Researcher: A leucine ends the target chain and sits right in the binding site. The target is a propanediol utilization protein from Bacillota, and the binder is a 91-residue minibinder.

Target sequence: MKKSLGLVEYKSIAKGIEATDKMLKAANVELILSTPLCPGKYISLIRGDVGAVKTAVKIGRDTGGIFTVEDFIIPNVHPQVFPALTATADVKKITSLGVVETISAVASVMAGDIAVKAANIELMEIRLARGLGGKGFVVITGEISSVKSAVQACENHLKETGQIVSATVIAAPHKELIPKLL

Starting binder: SVEYKRIGIRRSLAEIAALRAQIRAAERELARMGRDDPDRQALQEHIAFLKGEHEFYKKRARVLMERLYNKTGDAEELGRYQAIYDAIKHV

The predicted pose of the binder on its target:
């Protein structure tokens, strides 16, 4: 069963909590992540059928009003995105690495989905970097050509909007680095 | 791999412990502030952020511990991780 992911970001923690409650009550969706982003920001991620997600996101956006920073829907989101968001991805083998850093948390989630759809890679983590203006990053692994293709796809989709802070590929990461990324 | 899960569990437990200490220190600082202190709101938001991180790593540790046990069946190993987790899960 294919799922859609809805994302809404707020510049008020109290409003974000209220809006999240209303989203969950308004449609048949599952809460994936609901957490403060520092300073004074809040993000909610929900999953469900595309119609339910559209309904919930609209309610979340409207409830947030002037405090709604950004909202987005990823239809047919790749299943690997979900464990990557909680840093619980079941990575079999770390080979070449790719890292894509974005200005917004929403863009990091988009980058993760883009990457895993574009090439045969594993998503290791989508970190919504709390505390630095809501930035985020994605870590991927796979064969070097696949990692390069995935990073290029992220750049192709996101670079013109200024969302990419930095992107890098490490063909053969040092063995002492690998445990630090798990 | 099984060893990746062990590394992830140990790292998550270390983060939980560190965050617990940071939250306690920040809450003590907040308790010493006067209610009119201009830095009060910033510290409250920082504490909320640390608590979110703490909950994030607690969830990560629980998921990885469950997966490790499902893969290995080693109840003694799980018990050792669970004991550490239980000692640090509350601020």
């Amino acid at each position: 069963m294919k799922k859609s992911l809805g994302l809404v970001e707020y510049k008020s923690i109290a409003k974000g909590i209220e809006a999240t409650d209303k989203m969950l009550k308004a449609a048949n969706v599952e809460l994936i992540l609901s957490t403060p982003l520092c300073p004074g920001k809040y993000i909610s991620l929900i999953r469900g059928d595309v119609g339910a997600v559209k309904t919930a996101v609209k309610i979340g956006r409207d409830t947030g009003g002037i405090f709604t920073v950004e909202d987005f829907i990823i239809p047919n989101v790749h299943p690997q995105v979900f464990p990557a968001l909680t840093a619980t991805a079941d990575v079999k083998k770390i080979t070449s690495l790719g890292v894509v850093e974005t200005i917004s948390a929403v863009a990091s989630v988009m980058a993760g989905d883009i990457a895993v759809k574009a090439a045969n890679i594993e998503l290791m983590e989508i970190r919504l970097a709390r505390g630095l203006g809501g930035k985020g990053f994605v870590v991927i692994t796979g064969e070097i050509s696949s990692v390069k293709s995935a990073v290029q796809a992220c750049e192709n989709h996101l670079k013109e909007t200024g969302q990419i802070v930095s992107a890098t590929v490490i063909a053969a990461p040092h063995k002492e680095l690998i445990p630090k990324l798990l | 791999s099984v060893e990746y899960k062990r590394i992830g569990i140990r790292r998550s437990l270390a983060e939980i412990a560190a965050l617990r200490a940071q939250i306690r220190a920040a809450e003590r600082e907040l308790a010493r502030m006067g209610r009119d202190d201009p830095d009060r709101q910033a510290l409250q938001e920082h504490i909320a952020f640390l608590k979110g991180e703490h909950e994030f790593y607690k969830k990560r540790a629980r998921v990885l511990m469950e997966r490790l046990y499902n893969k290995t069946g080693d109840a003694e190993e799980l018990g050792r991780y669970q004991a550490i987790y239980d000692a640090i899960k509350h601020v």

How do they meet?

Modeller: Every structure and binding outcome here is computed, not measured. The binder's first helix lies against target I94, P179 and that leucine, L182. Its second helix meets target C38, R130 and the stretch from T86 to T88. Each mutant is compared with the parent, the best design so far.

Researcher: Should G8L in the binder be avoided?

Modeller: Yes, predicted binding drops sharply. G8, on the first helix, only grazes target L182, and the mutant has no reliable bound pose. There may be no room for a leucine here.

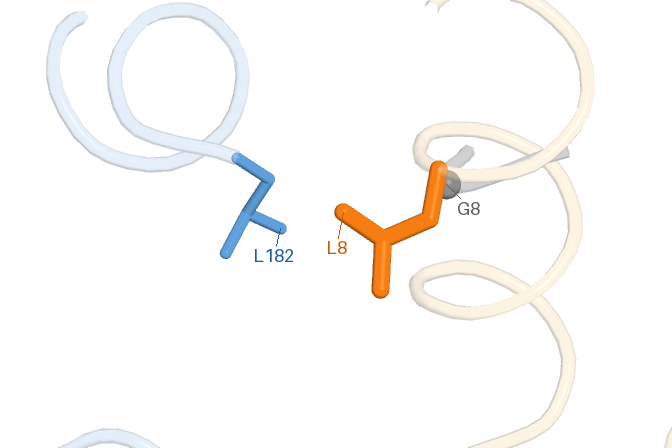
G8L beside target L182, with the old side chain gray, the new one orange and target residues blue. Throughout, dashed lines are the polar contacts of just the one model drawn; only those that persist from model to model count as bonds in the text.

Researcher: I'm thinking about Y4L+R67Q. Is it worth it?

Modeller: Probably not; binding is predicted to fall. Binder Y4 rests on target I94 and L182 and hydrogen-bonds to the I94 backbone, while binder R67 touches target T88 and bonds to its backbone. The mutant's placement is uncertain. Leucine lacks the hydroxyl and glutamine has less reach, so either could be responsible.

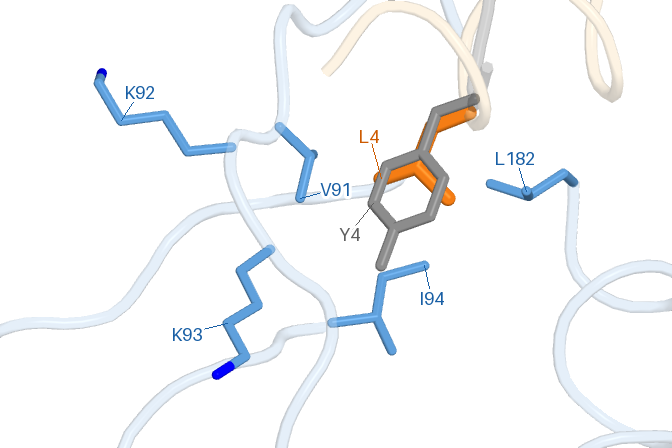
Y4L with target V91, K92, K93, I94 and L182.

Researcher: If we make E53R+F56N, do we lose affinity?

Modeller: Yes, predicted affinity falls steeply, with no dependable pose. On the second helix, E53 forms a salt bridge with target R130, and F56 lies against target T86 and A87. The substitutions would bring like charges together and replace a nonpolar ring with a small amide, both plausible costs.

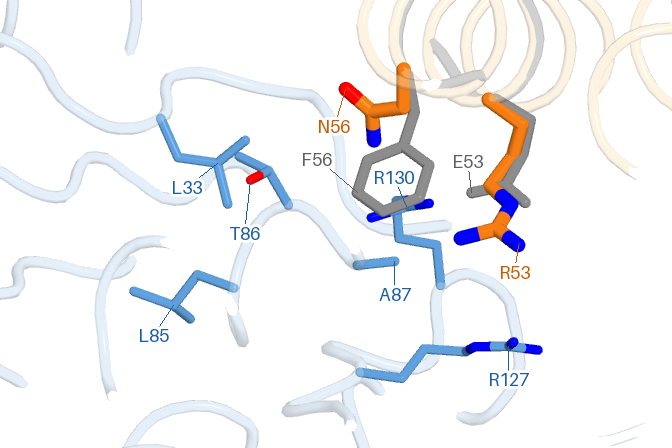
E53R+F56N laid onto the parent's pose, near target L33, T86, A87 and R130.

Researcher: Describe how R11E+F56L+R67M binds compared with the parent.

Modeller: Much more weakly, by prediction, and in no clear orientation. Binder R11 and R67 donate hydrogen bonds to the target backbone at L182 and T88, which glutamate and methionine side chains cannot do. The F56 ring goes too, so the blame cannot be apportioned.

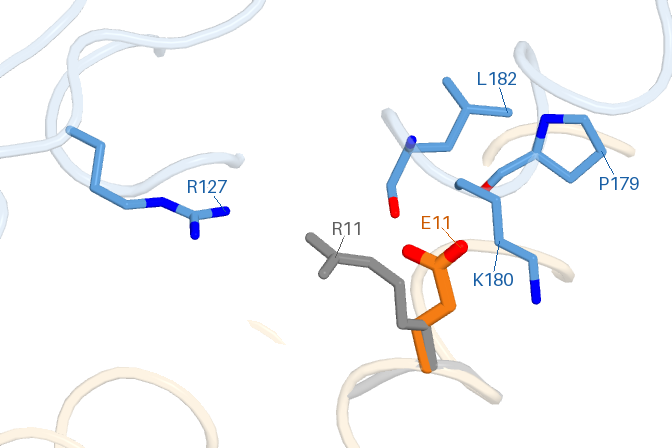
R11E laid onto the parent's pose, near target R127, P179, K180 and L182.

Researcher: Tell me whether F56L alone affects binding.

Modeller: It seems to: modelled binding weakens, and the pose becomes uncertain. Leucine is still hydrophobic, which suggests that covering target T86 and A87 takes the size or flatness of phenylalanine.

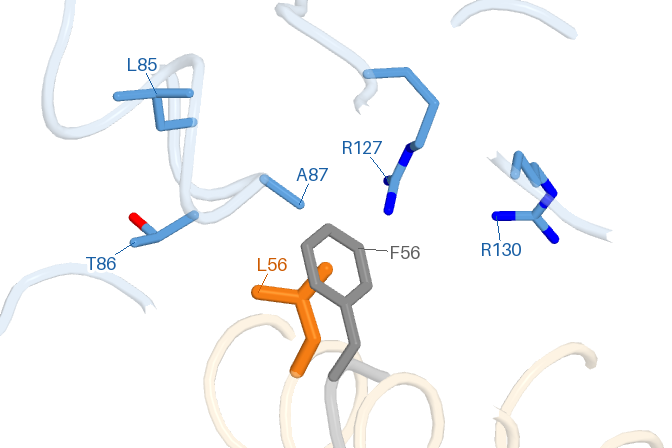
F56L with target L85, T86, A87, R127 and R130.

Researcher: Tell me if E45N compromises binding.

Modeller: It doesn't; it is predicted to strengthen it. On the second helix, E45 only skims target P39 and G40, whereas N45 settles against G40. A shorter, neutral side chain may sit more easily beside that loop. E45N joins the parent.

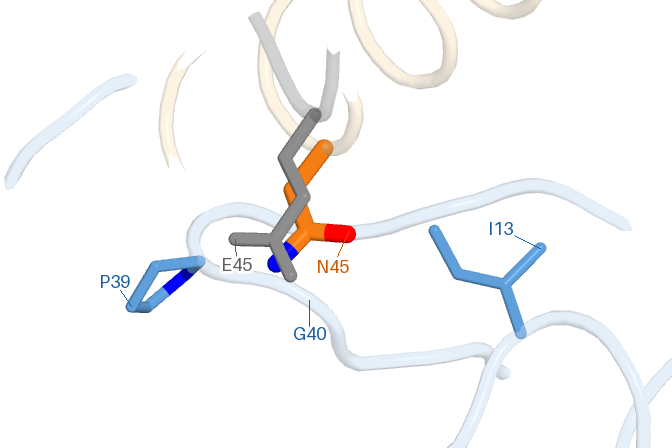
E45N with target I13, P39 and G40.

Researcher: Should Q22R+K59H be avoided?

Modeller: No, it boosts predicted binding, and both substitutions are kept. Binder K59 hardly reaches target I32, but the H59 ring lies on target T86. Binder R11 gains a hydrogen bond to the target's P179 backbone, and binder R67 shifts its packing from target T88 to D90. Binder position 22 makes no lasting contact either way, so H59 is the likelier cause, though it is not isolated.

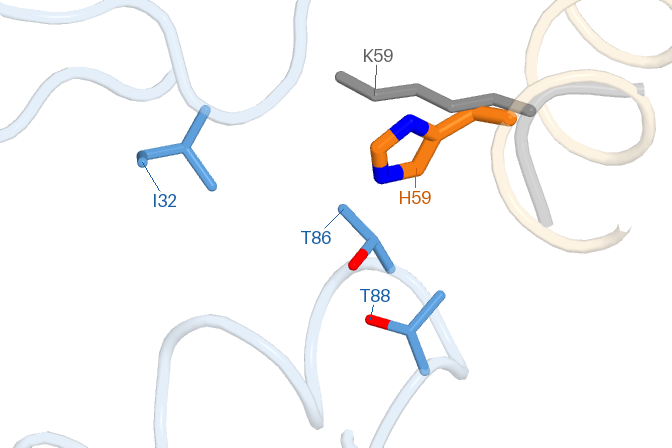
K59H with target I32, T86 and T88.

Researcher: Is Q44R+V63K+R67M worth making?

Modeller: Not for binding; little change is expected, and the parent stays. Binder position 44 has no steady target contact before or after, and K63 touches target T88 as valine does. Binder M67 still leans on target D90, though without arginine's hydrogen bond to the T88 backbone.

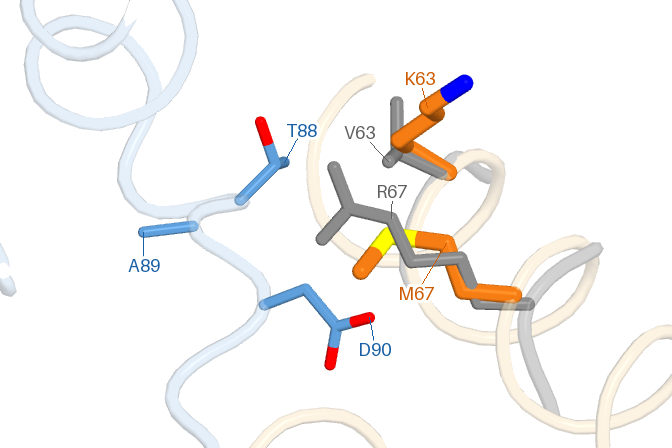
V63K+R67M with target T88, A89 and D90.

Researcher: If we make Y4T+K5R+F49A, do we lose affinity?

Modeller: Yes, a large loss is predicted, and no convincing complex forms. Binder Y4 covers target K93, I94 and L182, while binder F49 covers target P36, L37, C38 and R130. Removing both rings probably strips packing from both helices. Arginine could in principle keep binder K5's salt bridge to target D90, but its own effect is unknown.

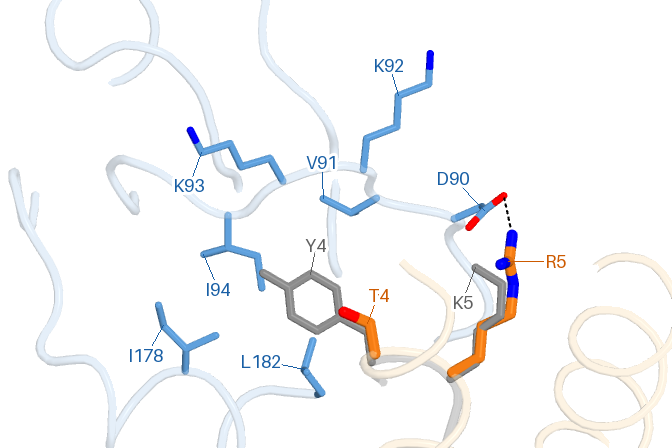
Y4T+K5R with target D90, K93, I94, I178 and L182.

Researcher: How does I7M+F56W+V63M bind compared with the parent?

Modeller: It is predicted to bind far more weakly, with no settled pose. Binder I7 fits against target P179 and L182, binder F56 against target L33, T86, A87 and R130, and binder V63 against target T88. All three stay hydrophobic, so shape or bulk is the likely problem.

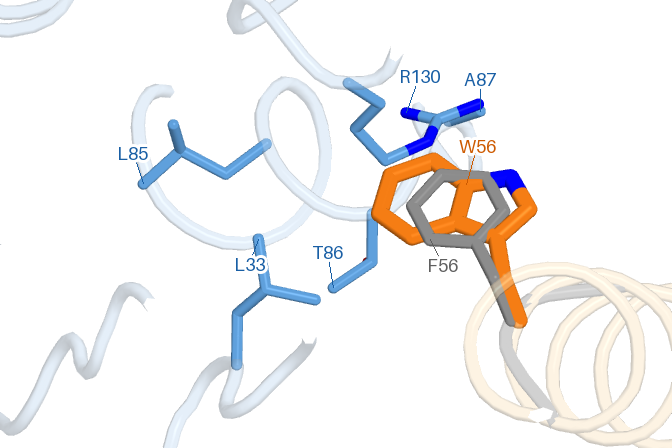
F56W laid onto the parent's pose, near target L33, L85, T86, A87 and R130.

Researcher: Does V63K by itself affect binding?

Modeller: It seems to: computed binding weakens. Lysine still touches target T88, and binder Y4 even gains contact with target K92, so the contacts don't explain the loss. Q44R or R67M may offset it in the earlier triple mutant.

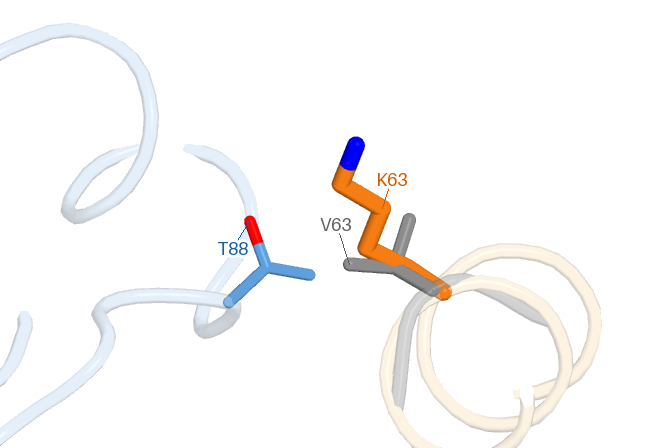
V63K beside target T88.

Researcher: Tell me if R11D+H59I compromises binding.

Modeller: Yes, severely in the prediction, leaving no trustworthy pose. In this parent, R11 hydrogen-bonds to the target backbone at P179 and K180, and a short, negative aspartate probably suits those carbonyls poorly. Replacing binder H59 on target T86 may add to the cost.

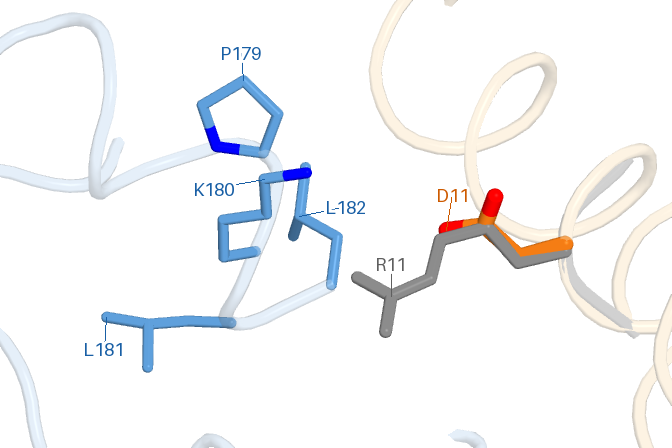
R11D laid onto the parent's pose, near target P179, K180, L181 and L182.

Researcher: Should S1Y+R60F be avoided?

Modeller: Yes, predicted binding drops greatly, and the mutant cannot be placed with confidence. Binder S1 only brushes target V91 and K92. Binder R60, however, lies on target A87 and T88 and hydrogen-bonds to the backbone of A87 and L182. Phenylalanine cannot make those bonds, which may be the main loss, though the bulky tyrosine could contribute.

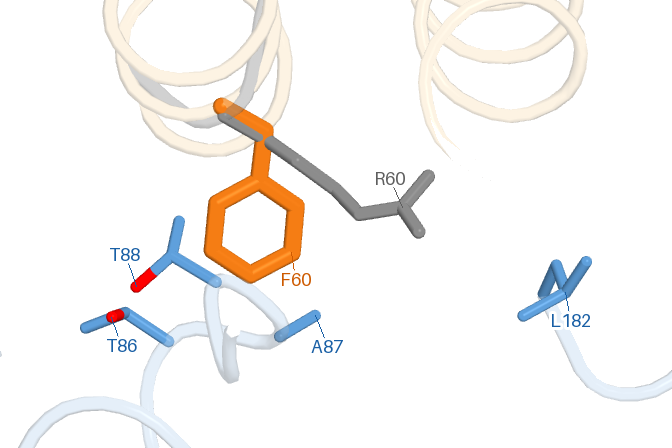
R60F laid onto the parent's pose, near target T86, A87, T88 and L182.

Researcher: What about K5T+R11K+Y57F? Is it worth it?

Modeller: Probably, yes. A gain in binding is predicted, and all three are carried forward. Binder K11 hydrogen-bonds to the target backbone at K180 and L182, instead of P179 and K180, and rests on L182. Binder position 5 gives up its salt bridge to target D90, but binder R67 and K71 each form one. Binder position 57 loses a faint touch on target R130, and binder R60 loses its bond to target L182. The rearranged polar contacts may explain the gain, but no single substitution can be credited.

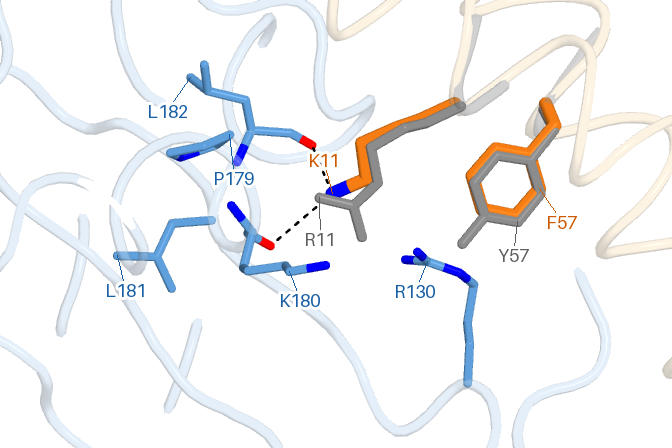
R11K+Y57F with target R130, P179, K180, L181 and L182.

Researcher: If we make K11E+A48I, do we lose affinity?

Modeller: Yes, modelled affinity falls a long way. Binder E11 loses lysine's hydrogen bonds and scarcely reaches target L182, and binder F49 loses contact with target G131. Binder position 48 just grazes target I13 and P36 either way. The charge reversal is the likelier cause, since every mutant with an acid at 11 fares badly, although each carries other substitutions.

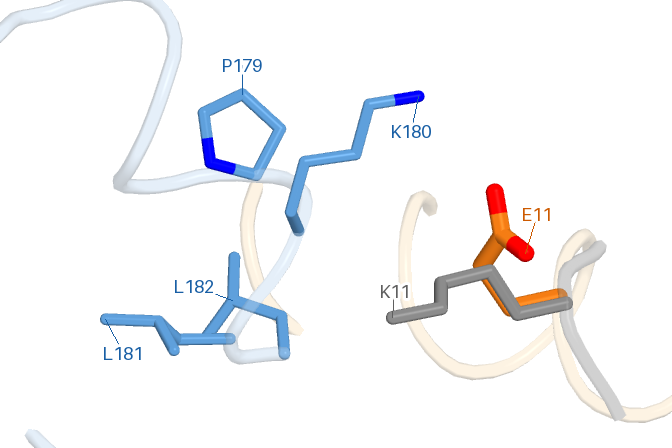
K11E with target P179, K180, L181 and L182.

Researcher: Which design ranks best overall?

Modeller: The one carrying K5T+R11K+Q22R+E45N+Y57F+K59H. It is predicted to bind far better than the start, with a confidently modelled interface.

Its sequence: SVEYTRIGIRKSLAEIAALRARIRAAERELARMGRDDPDRQALQNHIAFLKGEHEFFKHRARVLMERLYNKTGDAEELGRYQAIYDAIKHV

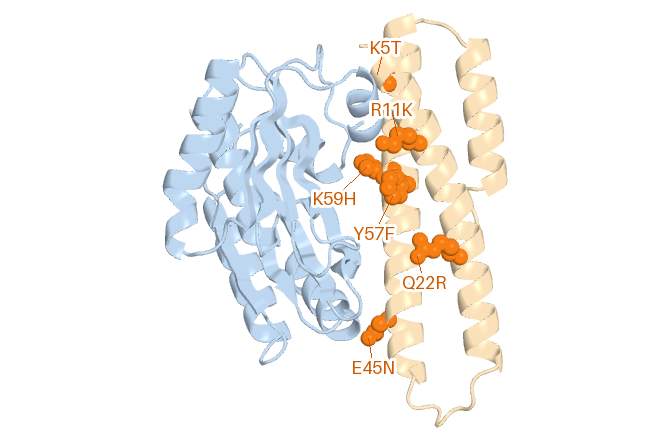
The whole final complex, with the target pale blue, the binder pale orange and side chains that differ from the start as orange spheres.

Researcher: So what does this target want from a binder?

Modeller: The predictions favor closely fitted nonpolar side chains: binder Y4 and I7 around target L182, binder F49 on the target strand from P36 to C38, and binder F56, H59 and V63 along target T86 to T88. They also favor long, positive hydrogen-bond donors at binder positions 11, 60 and 67, facing exposed target backbone. Binder E53 pairs with target R130, binder R67 and K71 pair with target D90, and a neutral asparagine at binder position 45 suits target G40.

They argue against leucine at binder position 8 or 56, and against lysine alone at 63. With less certainty, because the evidence comes from combined substitutions, they also disfavor an acid at 11, a positive charge at 53, phenylalanine at 60, tryptophan at 56 and removing the rings at 4 and 49.